Reading a nanobody's fit to Vespula profilin, one mutant at a time

Target, profilin from Vespula (possibly one domain of it): MAMLVGQQPLSAVFKIVTLWVSKEELAKLVQGFAEQDILTSSGVTLAGNRYIYLSGTDRVIRAKLGKVGVHCMKTTQAVVVSLYEDPIQPQQAASVVEKLGDYLVSCGY
Starting binder, a nanobody: EVQLVESGGGLVQAGESLRLSCAASGSLDGFLLLGWYRQPPGKQREGVAAILVLDSLVYAESVKGRFAISKANAKNTVYLQMNSLRPEDTAVYYCKVLLGPRDYWGQGTQVTVSS

A model of the two together, with the target as the first chain:
Amino acid sequence: MAMLVGQQPLSAVFKIVTLWVSKEELAKLVQGFAEQDILTSSGVTLAGNRYIYLSGTDRVIRAKLGKVGVHCMKTTQAVVVSLYEDPIQPQQAASVVEKLGDYLVSCGY
Amino acid sequence: EVQLVESGGGLVQAGESLRLSCAASGSLDGFLLLGWYRQPPGKQREGVAAILVLDSLVYAESVKGRFAISKANAKNTVYLQMNSLRPEDTAVYYCKVLLGPRDYWGQGTQVTVSS
């Protein structure tokens, strides 16, 4: 499971694997929490891979490409991203991402 | 099944230092978060400082520059060095550990800072 945390212009980057998300990819992801049409039409692009948008709220985005699922959570100053695949289930990835996000919010991030 | 025990709290005067310890009964390998919350009197619990996976450090703005979080892997212990303490730092401090999907919490240690 890989995780990435960041937010423009101040970002906390948090990686389990070496995965470089461009500033452009991050900007579209952040915008997509408020404007879902951007993601439904163009997908969720992370490190050059385009994931198919599945669902979202103003705080959560879910996407998928083949076996790999993506769960993103927006906080006040950061975005927590998890990439996961079997044996990790979507609910497990969501739980982990949201616990980390909640802690960041509790610190003002 | 990890148990967390906090220690090091107490009563101090403003400007003094304390070091909190959180000893885990088992390995902290694979942690996603090792950190501290605090609950000031009459207020909601708030995050203080944490070590995230890949050893990234996070600090609440109110403690940045005064508090330092660290860990000793061989001892399965997380520390919070609290310098230049202020009366508003008065709270019950709780250790929190996230290992995969599981949350573990300590029972808390009281820190009281008098003016």

Every structure here is modelled, and every effect on binding comes from a computed judgement of the interface, not from an experiment; residues are numbered sequentially along each chain shown.

1. Pick the right word for the predicted binding of the L54F, L98F mutant, with replacements in the binder's CDR2 and CDR3: stronger or weaker? Result: Weaker, by a plain margin, so the starting design remains the incumbent. Binder Leu54 rests against target Ile16, and binder Leu98 against target Lys99 and Leu100. The model finds no reliable placement for either phenylalanine, so contacts cannot explain the loss. Perhaps the larger, flat rings fit poorly, but the two replacements are not separated.

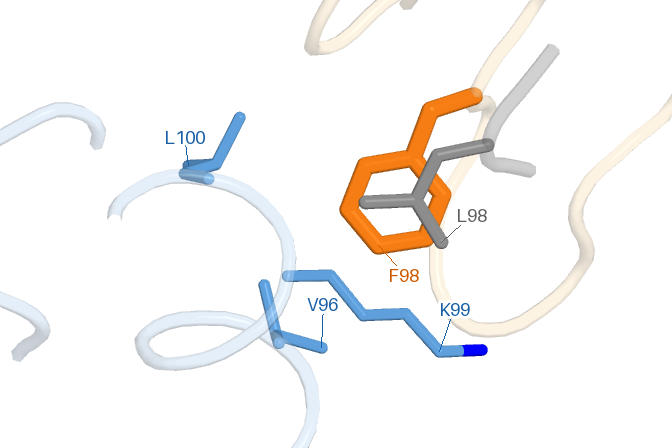
Binder replacement L98F, with the old side chain in gray, the new one in orange and target residues Val96, Lys99 and Leu100 in blue. These views use one predicted model apiece and draw its polar contacts as dashes; the description keeps to bonds found in a majority of the models.

2. Is the L32I, S56Y, Y59H mutant, changed once in CDR1 and twice in CDR2, worth synthesizing if my goal is tighter predicted binding? Result: Yes, likely worth it; it is predicted to be plainly better and becomes the incumbent, carrying all three replacements forward. Binder Leu32 touches target Val96, while Ile32 touches both Val96 and Leu100. Position 56 has no steady target contact before or after, and position 59 only grazes target Tyr109 either way. Binder Leu33 and Leu98 meanwhile let go of Leu100. Branched, greasy isoleucine may suit this greasy patch, but the credit belongs to the trio.

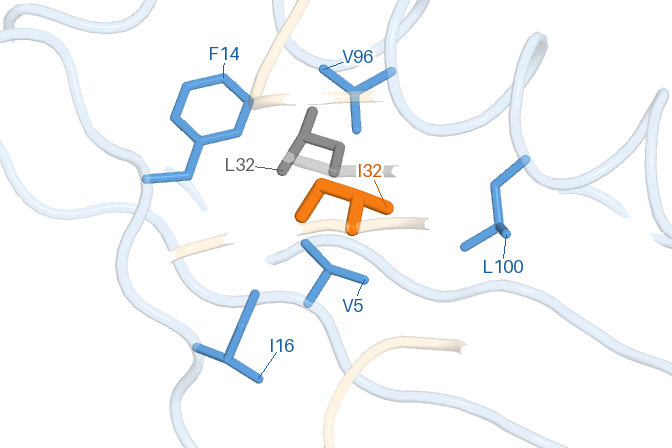
Binder replacement L32I beside target residues Val5, Phe14, Ile16, Val96 and Leu100.

3. May I ask, if you don't mind, whether V58G in CDR2 is bad news for the binder's predicted binding? Result: Yes, very bad news; the predicted loss is large, and the incumbent stays. Binder Val58 sits against target Leu104 and Tyr109. Glycine has no side chain to offer them, which probably leaves a greasy contact unfilled. The mutant's own pose is unreliable, so this reading rests on what the valine was doing.

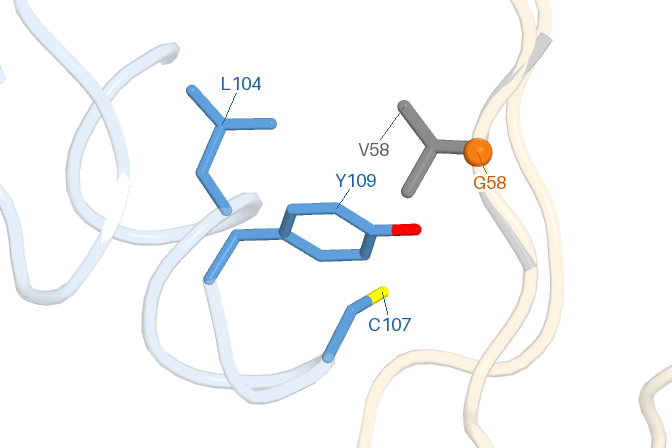
Binder replacement V58G, laid onto the earlier design's pose, near target residues Leu104, Cys107 and Tyr109.

4. Which word fits the predicted binding of the L33R, L98W mutant, altered in CDR1 and CDR3: stronger or weaker? Result: Weaker, and by a large margin; the incumbent is unchanged. In the incumbent, binder Leu33 lies against target Tyr103 and binder Leu98 against target Lys99. Neither new side chain is placed with confidence. Arginine brings positive charge to a spot held by a greasy residue, a likely handicap, though the tryptophan may share the blame.

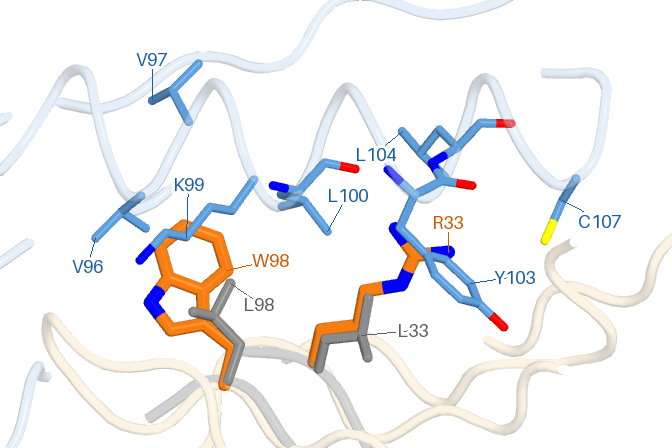
Binder replacements L98W and L33R, laid onto the earlier design's pose, near target residues Val96, Val97, Lys99, Leu100, Tyr103, Leu104 and Cys107.

5. Is the L33Y mutant, a single CDR1 replacement, worth synthesizing if I want tighter predicted binding? Result: No, it is predicted to bind worse, by a plain margin, and the incumbent holds. Binder Leu33 touches target Tyr103; Tyr33 keeps that contact and adds target Leu100. An extra contact therefore does not bring a better prediction, and the contact list does not say why. The added bulk and polar hydroxyl may sit awkwardly here.

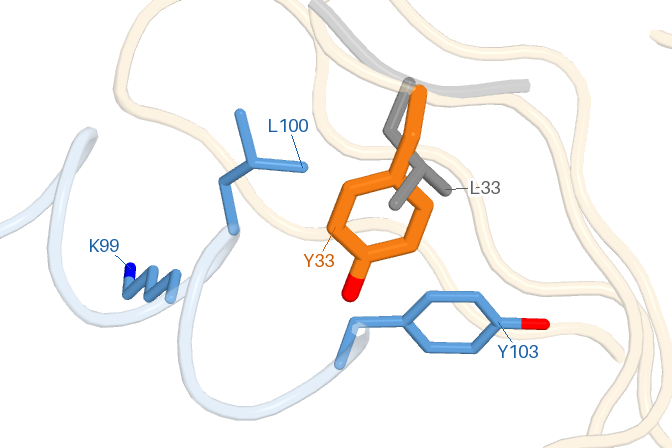
Binder replacement L33Y beside target residues Lys99, Leu100 and Tyr103.

6. Would you say that I32V in CDR1 is bad news for the binder's predicted binding? Result: No, neither good nor bad; the mutant is predicted to bind about equally, and the incumbent keeps Ile32. Isoleucine and valine both rest against target Val96 and Leu100. They are alike in shape and greasiness, which probably explains the tie.

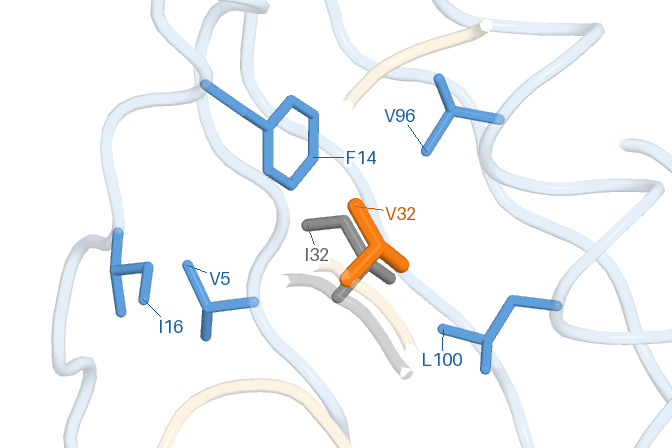
Binder replacement I32V beside target residues Val5, Phe14, Ile16, Val96 and Leu100.

7. Pick the right word for the predicted binding of the F31Y, V53L, Y56V mutant, with one replacement in CDR1 and two in CDR2: stronger or weaker? Result: Neither; about equal, so the incumbent stays. Binder positions 31 and 56 lack steady target contacts before and after. Val53 touches target Met3 and Ile16, while Leu53 keeps only Ile16. Leucine is still greasy, which may be enough here, although opposing effects among the three could also cancel.

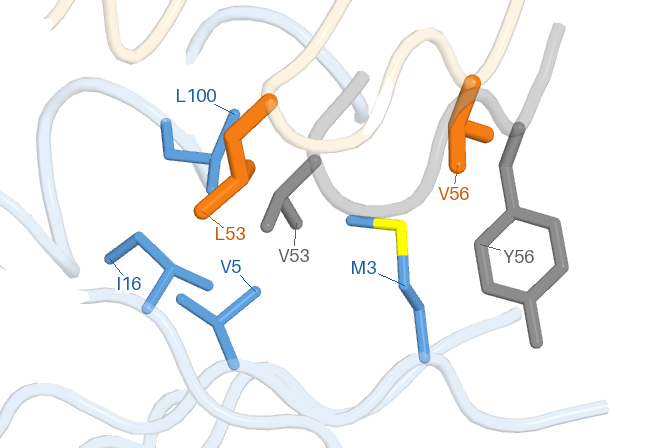
Binder replacements V53L and Y56V near target residues Met3, Val5, Ile16 and Leu100.

8. If tighter predicted binding is my goal, is the V58I, G100I mutant, altered in CDR2 and CDR3, worth synthesizing? Result: Yes, likely worth it; it is predicted to be plainly better, and both replacements join the incumbent. Binder Val58 touches target Leu104 and Tyr109, whereas Ile58 touches Tyr103 and Tyr109. Gly100 merely brushes target Phe14 and Val96; Ile100 settles on target Met1. Binder Leu98 regains Leu100, while Pro101 loses its backbone hydrogen bond to Lys99. Two larger greasy side chains probably cover more of the target, but their shares are unknown.

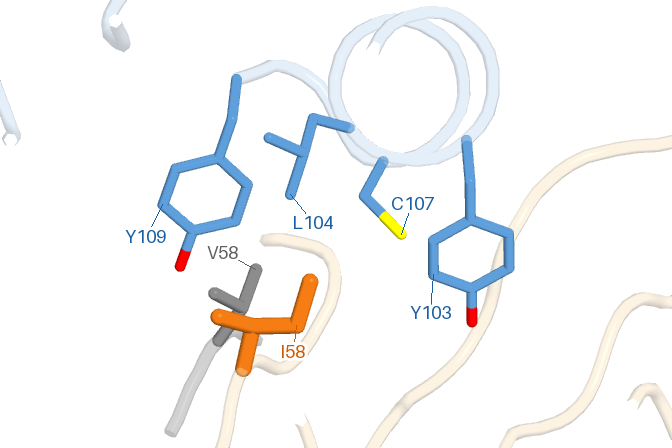
Binder replacement V58I beside target residues Tyr103, Leu104, Cys107 and Tyr109.

9. Might I ask whether the trio V53I, L54G, K96R, two in CDR2 and one in CDR3, is bad news for predicted binding? Result: Yes, it's bad news, of plain size, and the incumbent stands. Binder Ile53 stays on target Ile16, as Val53 does. Leu54 touches target Lys15 and Ile16, but Gly54 only skims Ile16. Lys96 has no steady contact, while Arg96 lightly meets Lys99 and Tyr103. Binder Leu98 also loses Leu100. Bringing positive arginine near positive Lys99 may not help, but no single replacement can be blamed.

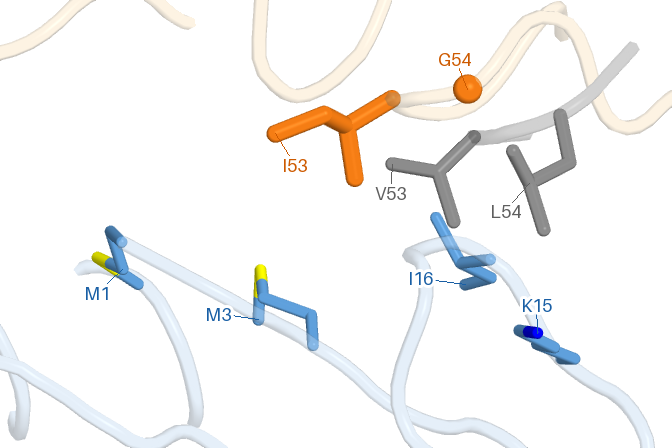
Binder replacements V53I and L54G near target residues Met1, Met3, Lys15 and Ile16.

10. Stronger or weaker: which describes the predicted binding of the V53A, L54Y, L98F mutant, changed twice in CDR2 and once in CDR3? Result: Weaker, by a large margin; the incumbent survives. Binder Val53 rests on target Ile16, which Ala53 scarcely reaches. Leu54 touches Lys15 and Ile16; Tyr54 keeps only Ile16. Leu98 spans target Val96, Lys99 and Leu100, but Phe98 loses Leu100, and binder Asp103 loses Lys99. Reduced greasy contact is a plausible cause, shared among three replacements.

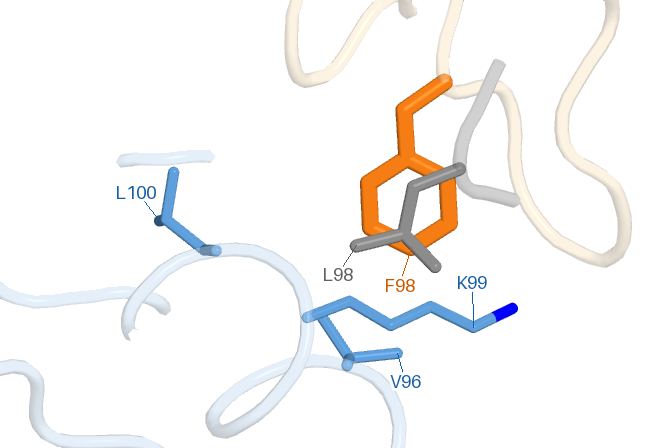
Binder replacement L98F beside target residues Val96, Lys99 and Leu100.

11. Is the G35S, L54G, L98I mutant, with one replacement in each CDR, worth synthesizing for tighter predicted binding? Result: No, it is predicted to bind far worse, and the incumbent stays. Binder Ser35 makes firmer contact with target Tyr103 than Gly35 does, and binder Val48 gains a backbone hydrogen bond to Tyr103. Against that, Gly54 nearly loses Ile16 and gives up Lys15, while Ile98 keeps Lys99 but not Val96 or Leu100. The shrunken greasy contact may outweigh the gains; the mutant cannot say which replacement matters most.

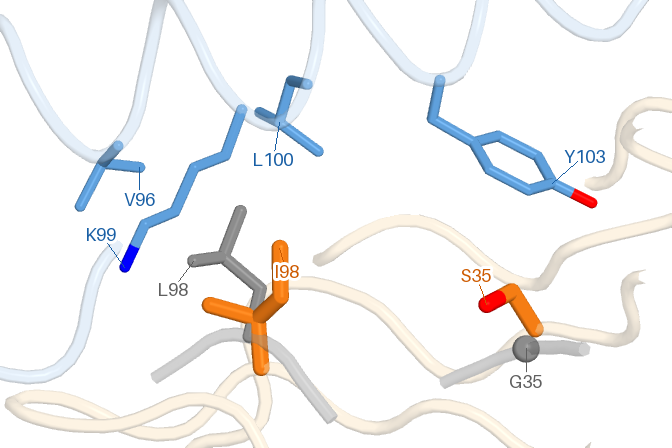
Binder replacements L98I and G35S near target residues Val96, Lys99, Leu100 and Tyr103.

12. I'd like to ask, if I may, whether P101L in CDR3 is bad news for the binder's predicted binding. Result: No, neither good nor bad; predicted binding looks unchanged, and the incumbent keeps Pro101. Proline rests against target Gln92, while Leu101 only grazes it. Gln92 is polar, so greasy contact with it may be worth little.

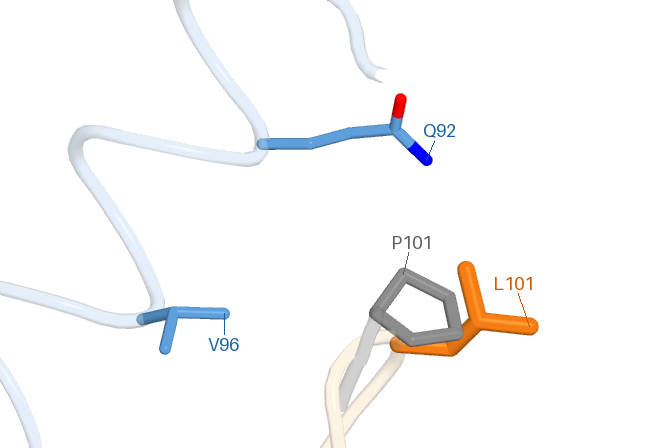
Binder replacement P101L beside target residues Gln92 and Val96.

13. Pick the right word for the predicted binding of the I32V, H59I, D103W mutant, with one replacement in each CDR: stronger or weaker? Result: Weaker, by a plain margin, so the incumbent remains. Binder Ile32 rests on target Met3 and Val96; Val32 lightly meets Met3 and Leu100. His59 loses its backbone hydrogen bond to target Tyr109, with Ile59 only brushing Cys107 and Tyr109. Asp103 forms a salt bridge with target Lys99; Trp103 touches Lys99 and Leu100 without one, as binder Leu98 loses both. Losing the attraction between opposite charges probably hurts, but the replacements come together.

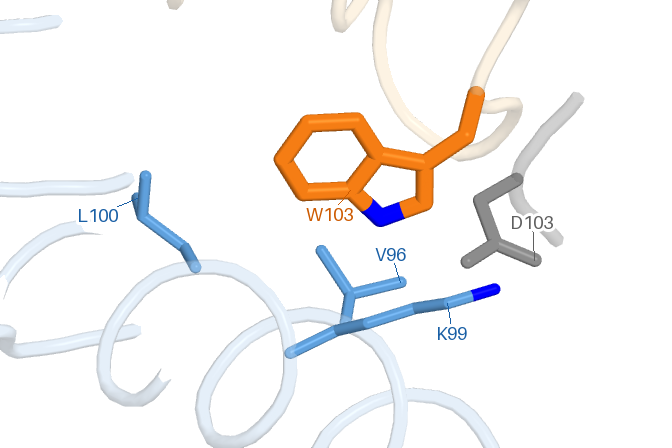
Binder replacement D103W beside target residues Val96, Lys99 and Leu100.

14. Would the G35S, L98P, P101K mutant, altered once in CDR1 and twice in CDR3, be worth synthesizing if I seek tighter predicted binding? Result: No, it is predicted to bind much worse; the incumbent stays. In the incumbent, binder Gly35 brushes target Tyr103, Leu98 covers Val96, Lys99 and Leu100, and Pro101 touches Gln92. None of the three new residues has a trustworthy placement. Proline's rigid ring may disturb the loop at position 98, but the contacts cannot settle it.

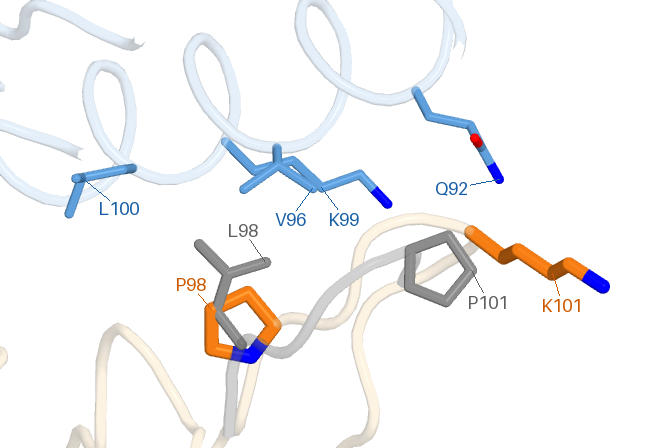
Binder replacements L98P and P101K, laid onto the earlier design's pose, near target residues Gln92, Val96, Lys99 and Leu100.

15. Is P101S in CDR3 bad news for the binder's predicted binding, if you don't mind my asking? Result: No, it's good news; the prediction is plainly better, and Ser101 enters the incumbent. Serine touches target Gln92 less than proline does. Yet binder Ile100 gains a backbone hydrogen bond to Gln92, and Val48 gains one to Tyr103, while Ile58 loses Tyr109. Small serine, free of proline's ring, may let the neighbouring backbone settle better.

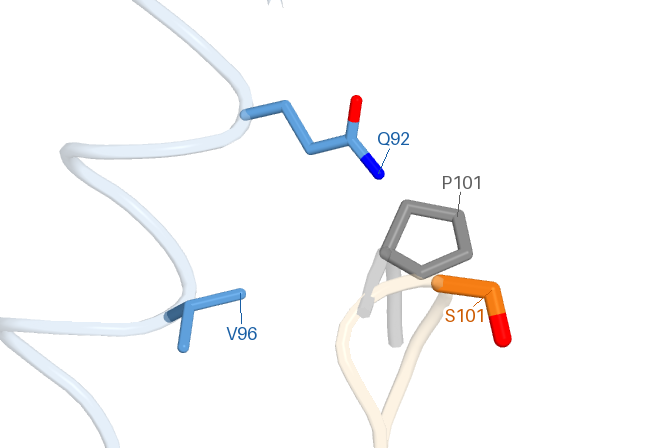
Binder replacement P101S beside target residues Gln92 and Val96.

16. Pick a word for the predicted binding of the K96R, S101L mutant, with both replacements in CDR3: stronger or weaker? Result: Weaker, by a plain margin; the incumbent keeps Lys96 and Ser101. Binder Lys96 grazes target Tyr103, while Arg96 grazes Lys99, a meeting of like charges. Leu101 presses on Gln92 more firmly than Ser101, but Ile100 loses its backbone hydrogen bond there and Leu98 loses Leu100. The lost polar bond may cost more than the greasy contact returns, though the pair is not separated.

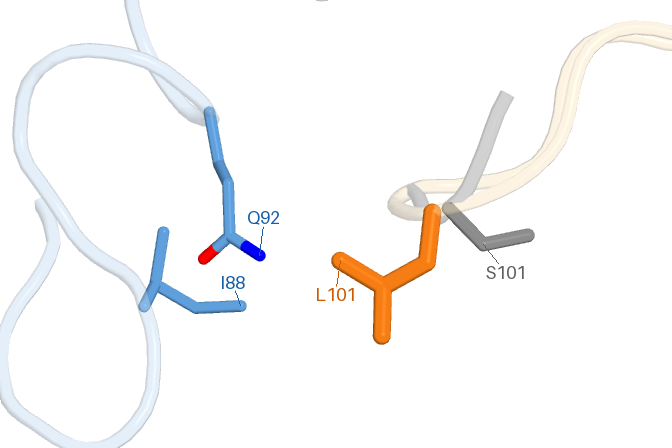
Binder replacement S101L beside target residues Ile88 and Gln92.

17. Is the V53I mutant, a lone CDR2 replacement, worth synthesizing if my goal is tighter predicted binding? Result: Probably not; predicted binding looks unchanged, and the incumbent keeps Val53. Valine touches target Ile16, whereas Ile53 touches Met3. Binder Leu54 loses Ile16, and Lys64 loses its hydrogen bond to Tyr109. Those losses would suggest a penalty that the prediction does not show; one greasy contact perhaps stands in for another.

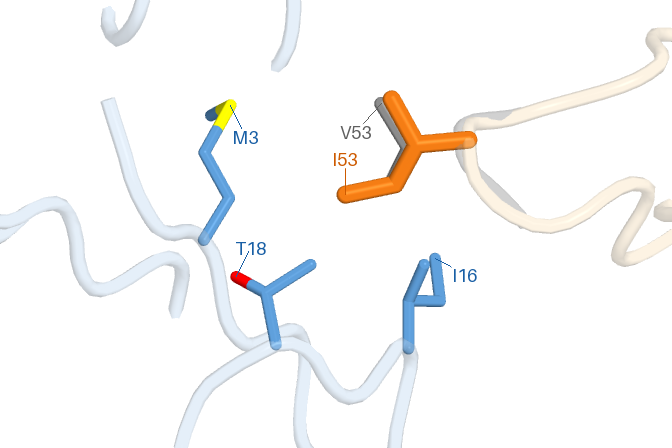
Binder replacement V53I beside target residues Met3, Ile16 and Thr18.

18. Let me ask politely: are L33A in CDR1 and L54G in CDR2, made together, bad news for predicted binding? Result: No, neither good nor bad, and the incumbent stays. Binder Ala33 still touches target Tyr103, as Leu33 does, while Gly54 gives up Leu54's hold on Ile16. Val48 loses its backbone hydrogen bond to Tyr103. Ile58 trades Tyr103 for Cys107 and Tyr109, and binder Leu52 gains Leu104. These new greasy contacts may offset the losses.

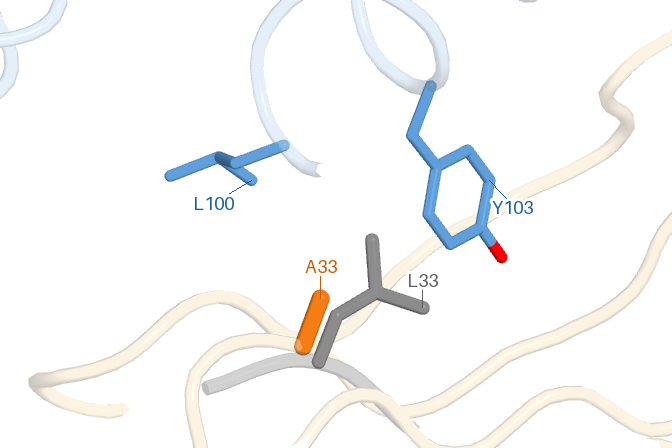
Binder replacement L33A beside target residues Leu100 and Tyr103.

19. Stronger or weaker: which word suits the predicted binding of the I32W, Y56L, L99W mutant, with one replacement in each CDR? Result: Weaker, by a plain margin; the incumbent holds. Binder Ile32 touches target Met3 and Val96, but Trp32 keeps only Val96. Leu56 holds Phe14, as Tyr56 does, and adds Ile16. Position 99 grazes Val96 either way. Leu33 gains Leu100, and Leu98 and Ile100 gain Val96, but Ile100 loses its backbone hydrogen bond to Gln92. Bulky tryptophans may disturb the fit, despite the added contacts.

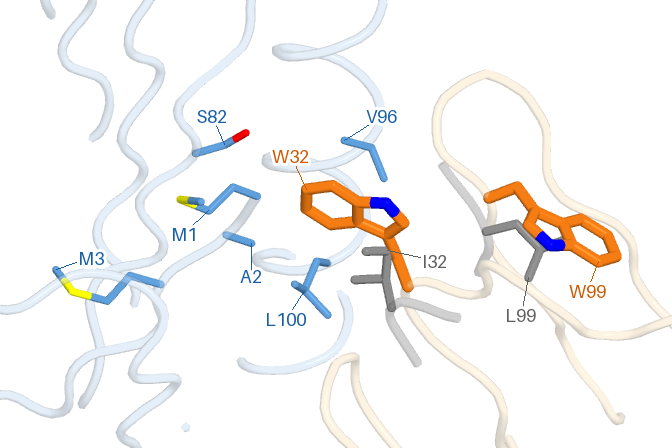
Binder replacements I32W and L99W near target residues Met1, Ala2, Met3, Ser82, Val96 and Leu100.

The overall best is the incumbent after mutant 15, carrying L32I, S56Y, V58I, Y59H, G100I and P101S. It is predicted to bind far better than the starting design, with moderate confidence in its modelled interface.

Final binder: EVQLVESGGGLVQAGESLRLSCAASGSLDGFILLGWYRQPPGKQREGVAAILVLDYLIHAESVKGRFAISKANAKNTVYLQMNSLRPEDTAVYYCKVLLISRDYWGQGTQVTVSS

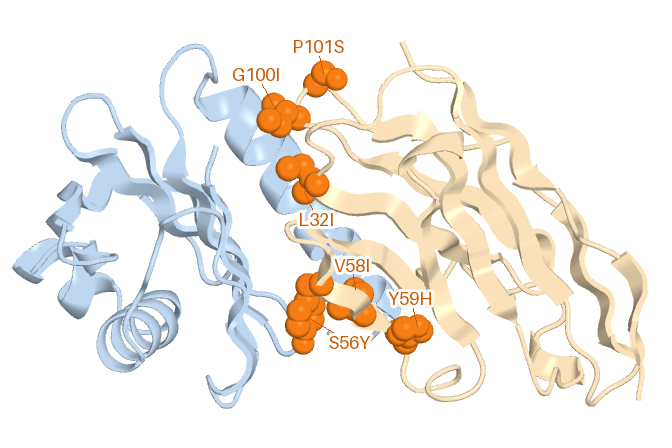
The whole final complex, with the target in pale blue, the binder in pale orange and the side chains that differ from the start as orange spheres.

What does this target want from a binder? The predictions favor greasy side chains of moderate size against its greasy surface. At binder position 32, isoleucine and valine score alike near target Met3, Val96 and Leu100; tryptophan appears only in a losing group. Position 58 needs a side chain: glycine alone is predicted to be very costly, and isoleucine belongs to a winning pair. Position 53 accepts valine or isoleucine equally.

Leucine is the safest choice at position 98, beside Lys99 and Leu100. Phenylalanine, tryptophan, isoleucine and proline all lose there, though always in company. At position 33, facing Tyr103, tyrosine alone hurts the prediction, while alanine is tolerated alongside L54G. That same pair warns against treating Leu54's contact with Ile16 as essential.

Near Lys99, the predictions favor keeping the negative charge of Asp103 and avoiding K96R, although both lessons come from grouped replacements. At position 101, near Gln92, small serine beats proline, and leucine offers no gain. Finally, counting contacts is not enough: L33Y adds one and still comes out weaker in the prediction.